Mutating a nanobody against a Campylobacter chemotaxis protein

The target is a chemotaxis protein from an unclassified Campylobacter, or possibly one domain of it.

Target sequence: MDNNLLQQNDEHIVRALEKINSAIKNFIDMSKDEPKFKEYYIELTSIGQEIFKLHEKFHSEFKELGDCKEKFYGKCDKTTLA

Starting nanobody, numbered sequentially along the chain: QVQLQESGGGLVQAGGSLRLSCAASGRTFNIDTMGWYRQAPGKERELVATISIGGSINYADSVRGRFTIARDNAKNTVYLQMNSLNPEDTAVYYCNAEWRSRLFGVEEDYWGQGTQVTVSS

A model of the two together, with the target as the first chain:
Amino acid sequence: MDNNLLQQNDEHIVRALEKINSAIKNFIDMSKDEPKFKEYYIELTSIGQEIFKLHEKFHSEFKELGDCKEKFYGKCDKTTLA
Amino acid sequence: QVQLQESGGGLVQAGGSLRLSCAASGRTFNIDTMGWYRQAPGKERELVATISIGGSINYADSVRGRFTIARDNAKNTVYLQMNSLNPEDTAVYYCNAEWRSRLFGVEEDYWGQGTQVTVSS
Repeated sequence: MDNNLLQQNDEHIVRALEKINSAIKNFIDMSKDEPKFKEYYIELTSIGQEIFKLHEKFHSEFKELGDCKEKFYGKCDKTTLA
Repeated sequence: QVQLQESGGGLVQAGGSLRLSCAASGRTFNIDTMGWYRQAPGKERELVATISIGGSINYADSVRGRFTIARDNAKNTVYLQMNSLNPEDTAVYYCNAEWRSRLFGVEEDYWGQGTQVTVSS
């Protein structure tokens, strides 16, 4: 198994989740003036949660990737993507 | 989005029983805690009972021992069995779902439209 590609794919998934988080924050701001945008951040949140579940499975099967939660919840476990 | 639909309210004599149901539809994956609140005329809405996704239950003191909350996760439905009803239980009962993503820092409450429960003496 090529550990370099494994790590690259992990980083791609992490970056995708970060971009989804940024879009969610923007839609939340937009929804303050136009409530129709709540649908978009609720939907993106749901989609992002599914991607995160796959990411957790990925880390559980390939232990060289480390603990998934440390990448997203950080060492303080309170200011991850949120 | 999440929609909540209550059913099972109505008129019942004191000492009687009713069972309320609340079905959630839509993006239900992120629902953590579901529960029941009630509001009598001229009063503030008050907690009646809650049940978390993990099964942790909480009751208001005024209903403990008479009401039972239960949850069917497969149907995304919460139930409130109300026994030994008295006129002070008369209120509009509202279903609540706490929708939450810790990962993205999103927290939303969803409310049903309410179902009237009237207990006659």

All structures, and all judgments of whether a mutation helps or harms binding, are computed rather than measured.

1. L103->I and Y110->F, both in the nanobody's CDR3, rank better than the start. I103 keeps leucine's contacts with target Q49 and F52 but gives up F72 and L81. F110 settles against target K38 and I42, which tyrosine only grazed, so this patch may prefer a ring without a hydroxyl. Binder Q1 also gains contact with target E39, and binder N30 a hydrogen bond to target Q49. This variant becomes the incumbent.

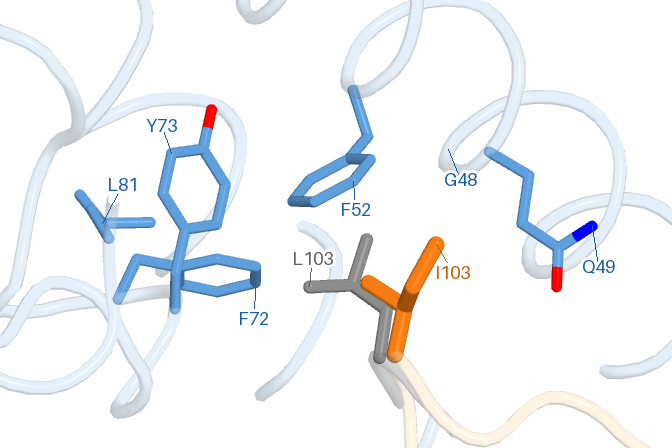
L103->I, with the old side chain gray, the new one orange, and target residues including Q49, F52, F72 and L81 blue. The close-ups each come from a single predicted structure, whose polar contacts are dashed; the description keeps to bonds found in a majority of the models.

2. With S101->P, I103->Y, V106->I and E108->I in CDR3, predicted affinity decreases sharply. No reliable binding pose emerges. Proline lacks the hydroxyl that serine offers target Q49, and I108 cannot form glutamate's salt bridge to target K38 or its hydrogen bond to Y41. Either loss could contribute.

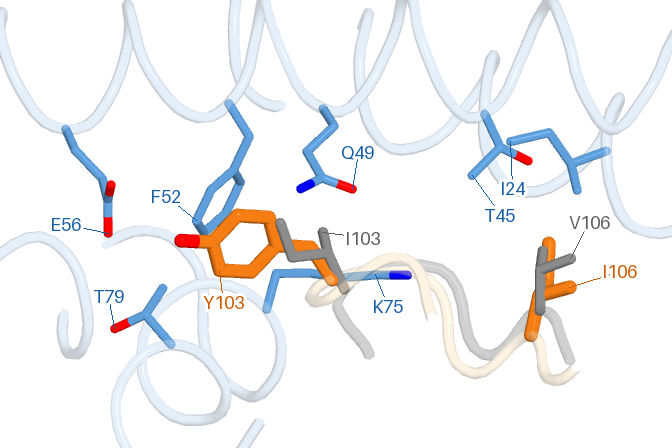
I103->Y and V106->I, with target I24, T45, Q49 and F52.

3. R27->Y in CDR1, paired with the reversion F110->Y, ranks worse. The nanobody's placement is uncertain, but tyrosine cannot replace arginine's salt bridge to target E43. Restoring Y110 may also loosen the packing against target K38 and I42.

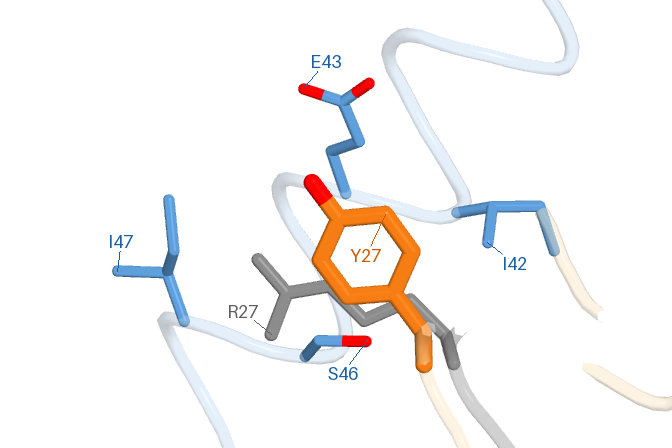
R27->Y beside target I42, E43, S46 and I47.

4. For the CDR3 neighbours I103->F and F104->Y, the predicted effect is negative. F103 reaches target L17, F72 and Y73 while retaining F52. Y104 keeps most of phenylalanine's contacts and hydrogen-bonds to the backbone of target L17. Both positions lose target Q49, however, and that loss or the cost of burying a hydroxyl may outweigh the gains.

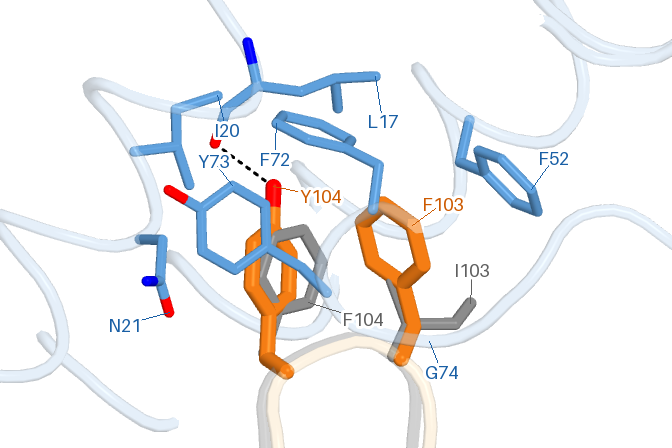
F104->Y and I103->F among target L17, I20, N21, F52 and F72.

5. The variant carrying R27->H, S101->L, I103->S and F110->Q is predicted to bind much worse. Without a dependable pose, only the chemistry suggests why. The side chains bonding to target E43 and Q49 are replaced, while the hydrophobic ones lying against target F52 and I42 turn polar.

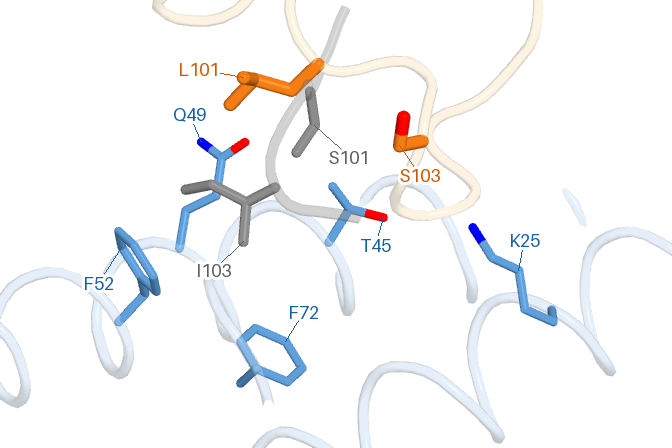
I103->S and S101->L, overlaid on the incumbent's pose, with target Q49, F52 and F72.

6. W99->Y, G105->D, E108->D and D109->K, all in CDR3, increase predicted affinity. Y99 preserves tryptophan's packing against target I42 and T45, and adds hydrogen bonds to S46 and to the backbone of I42 and S46, a plausible source of the gain. The shorter D108 packs less widely but still bonds to target K38 and Y41. K109 retains a backbone hydrogen bond to target K38, and D105 only brushes target K25. All four mutations enter the incumbent.

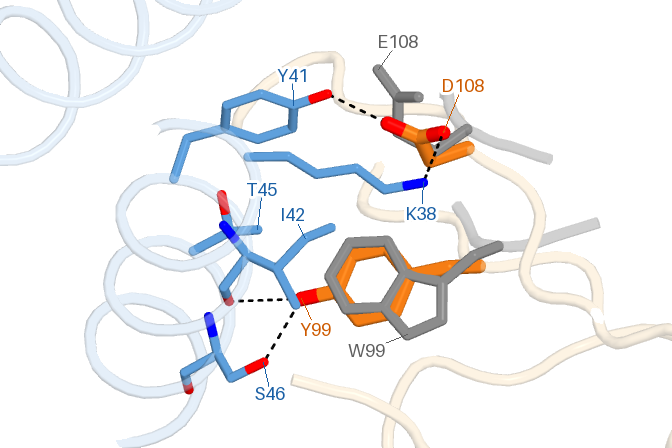
E108->D and W99->Y, with target K38, Y41, I42, T45 and S46.

7. Combining Y99->F with I103->F ranks worse. F99 still lies against target I42 and T45, but the hydrogen bonds disappear with the hydroxyl, which supports the idea that they matter. F103 also loses target Q49 while keeping F52 and F72, so either mutation could be responsible.

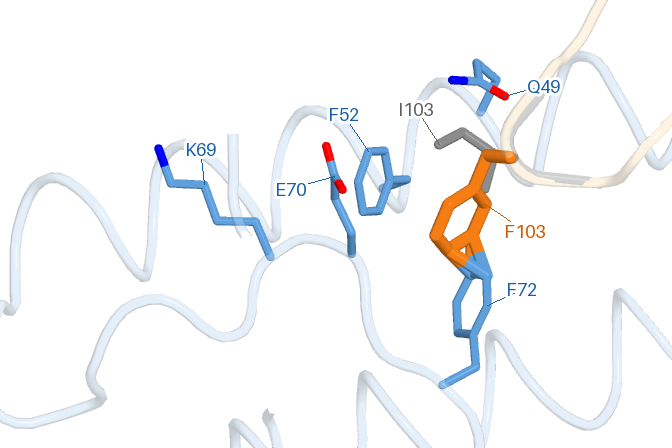
I103->F near target Q49, F52 and F72.

8. After I103->M and D105->Y, predicted affinity decreases. Methionine meets target Q49, F52 and F72 just as isoleucine does in the incumbent, and Y105 finds no stable partner. These local contacts explain little, although binder Y99 does lose its hydrogen bond to the backbone of target S46.

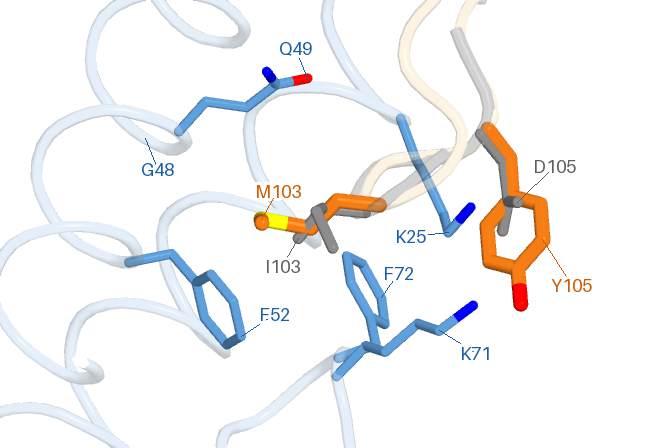
I103->M and D105->Y, with target K25, Q49, F52 and F72.

9. F29->V and N30->Q in CDR1 have a positive predicted effect. V29 gives up phenylalanine's contact with target Q49 and merely skims E50. In exchange, Q30 packs against and hydrogen-bonds to target Q49, which the incumbent's N30 hardly reaches. The extra methylene may position the amide better. Binder S101 gains packing against the same residue, and this variant takes over as incumbent.

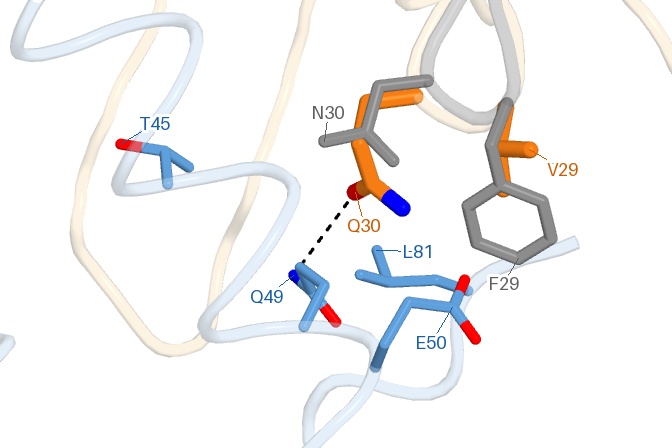
N30->Q and F29->V beside target T45, Q49 and E50.

10. Together, Y99->W, V106->H, D108->N and F110->L rank far worse. The complex cannot be modelled with confidence. Likely costs include losing the Y99 hydroxyl, neutralizing the partner of target K38, and putting polar histidine where valine rests against target Y41 and T45.

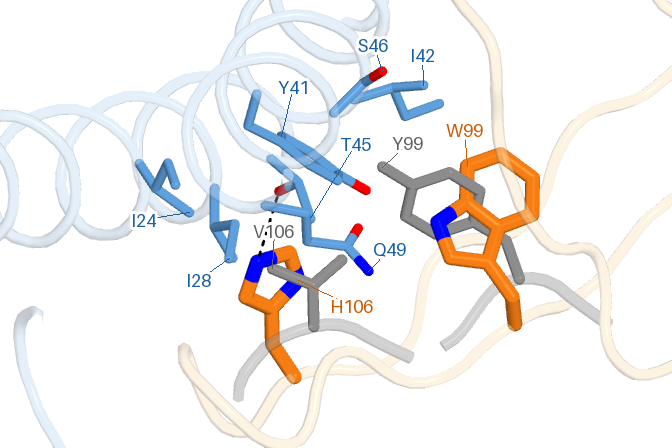
V106->H and Y99->W, with target Y41, I42, T45 and S46.

11. Q30->R plus F104->P gives a large decrease in predicted affinity, and no trustworthy pose. In the incumbent, F104 nestles among target I20, N21, I24, T45, G48, Q49 and F72. Proline probably cannot fill that space and may distort the loop, while arginine may not reproduce glutamine's bond to target Q49.

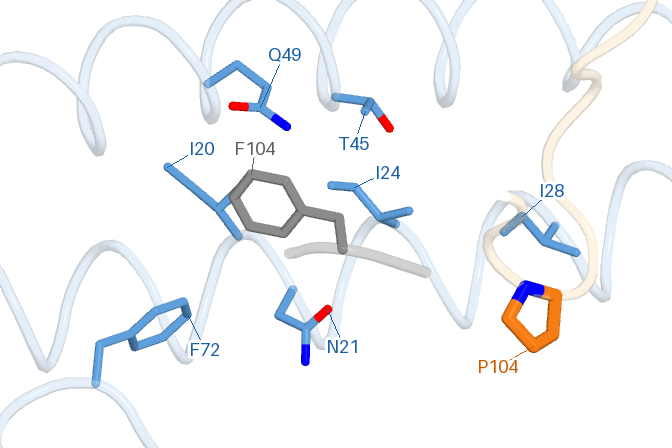
F104->P, overlaid on the incumbent's pose, among target I20, N21, I24 and T45.

12. With F104->L and D105->E, the nanobody is predicted to bind much worse. Its position on the target is unresolved. Since D105 has no lasting target contact in the incumbent, suspicion falls on position 104, where leucine is hydrophobic but lacks the ring's size and flat face.

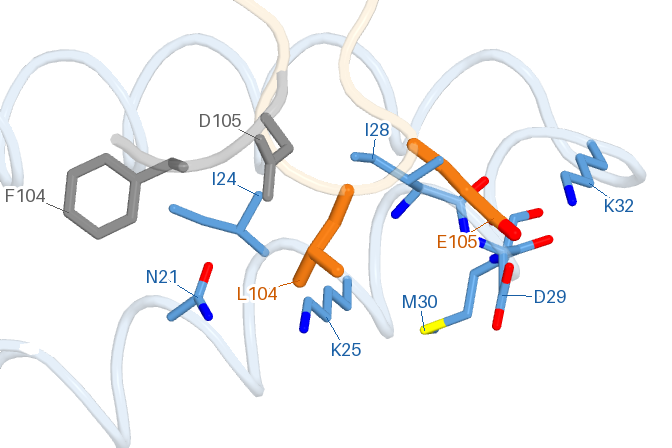
F104->L and D105->E, overlaid on the incumbent's pose, with target N21, I24, K25 and I28.

13. The predicted effect of V29->S, R102->Y, F104->I and F110->M is strongly negative. The nanobody docks differently: I104 touches only target F52 and F72, and M110 has no steady contact. Y102 engages target N21, I24, K25 and I28, and S29 hydrogen-bonds to target E18, but these new partners apparently do not compensate for the original packing.

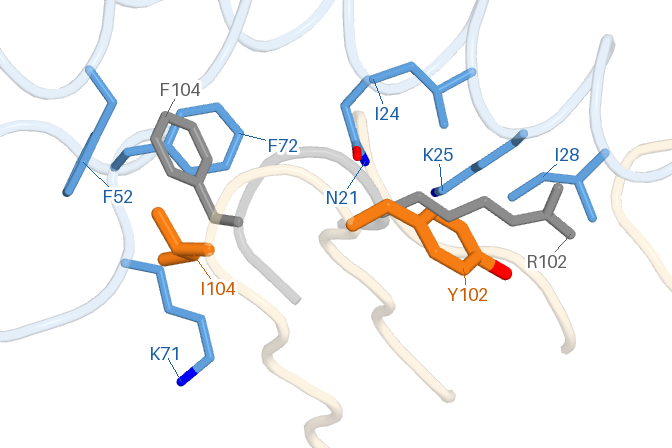
F104->I and R102->Y, with the incumbent overlaid on the new pose, near target I24, K25, F52 and F72.

14. D108->E with F110->D ranks far worse. E108 preserves the bonds to target K38 and Y41, whereas D110 trades the ring's packing against target K38 and I42 for another salt bridge to K38. Binder Q1 and R27 also lose contacts with target E43 as CDR1 changes partners. Earlier incumbents accommodate E108, so the missing ring is the likelier cause.

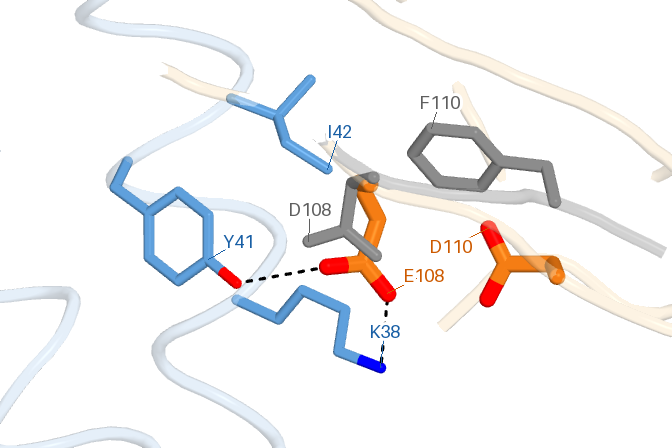
D108->E and F110->D beside target K38, Y41 and I42.

15. When Q30->S accompanies F104->L, predicted affinity decreases steeply. There is no convincing pose to inspect. Serine may be too short to reach target Q49, and leucine may again underfill the space between target I24 and T45.

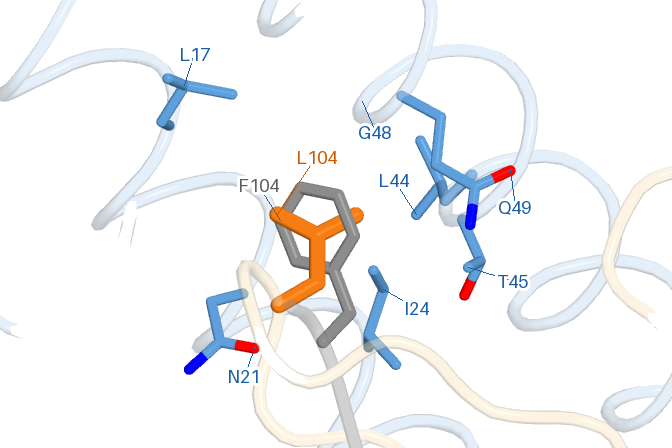
F104->L among target N21, I24, T45, G48 and Q49.

16. Q30->Y and D105->Q yield a variant predicted to bind worse. Y30 touches target S46, Q49 and K53, but its hydrogen bond goes to E50 instead of Q49. Position 105 remains without a steady partner. The bond to target Q49 may therefore be worth more than broader contact.

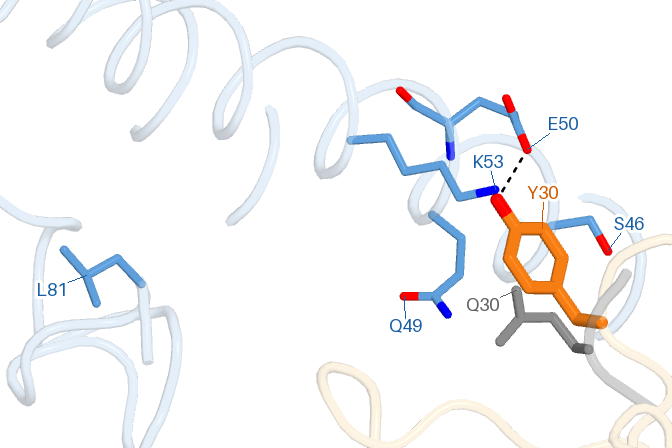
Q30->Y, with target S46, Q49, E50 and K53.

17. R27->Y, V29->Y, S101->L and F104->L together rank far worse. The binding mode is uncertain, but the mutations remove the charge that pairs with target E43, a hydrogen-bond partner of target Q49, and the ring at binder position 104. Their separate costs cannot be distinguished.

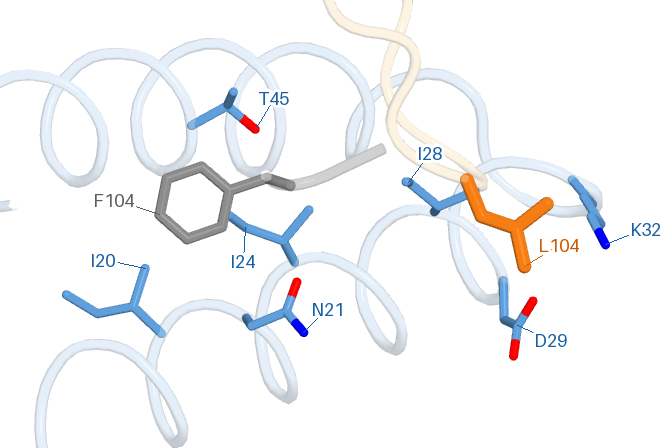
F104->L, overlaid on the incumbent's pose, near target I20, N21, I24 and T45.

The best design is variant 9, which carries F29->V, N30->Q, W99->Y, L103->I, G105->D, E108->D, D109->K and Y110->F. It ranks far better than the start, and its predicted interface is moderately confident.

Final sequence: QVQLQESGGGLVQAGGSLRLSCAASGRTVQIDTMGWYRQAPGKERELVATISIGGSINYADSVRGRFTIARDNAKNTVYLQMNSLNPEDTAVYYCNAEYRSRIFDVEDKFWGQGTQVTVSS

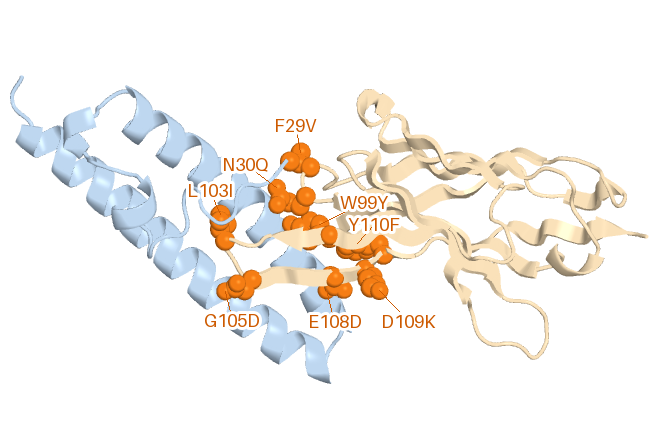
The whole final complex, with the target pale blue, the nanobody pale orange, and side chains that differ from the start as orange spheres.

The predictions favor a binder that covers the target's helices mainly with CDR3, though every variant combines mutations, so each position's role is an inference. For packing, they favor binder F104 between target I20, I24, T45 and G48, I103 against target F52, V106 against target Y41 and T45, and F110 against target K38 and I42.

Around these, they favor specific polar partners: a tyrosine at binder position 99 for target S46 and the nearby backbone, an acid at 108 for target K38 and Y41, arginine at 27 for target E43, and glutamine at 30 with serine at 101 for target Q49.

Above all, the predictions argue against a nonaromatic residue at 104 or 110, since every such variant ranks far worse. They also discourage aromatic residues at 103, and giving up the bonds to target K38, E43, S46 or Q49 in exchange for bulk.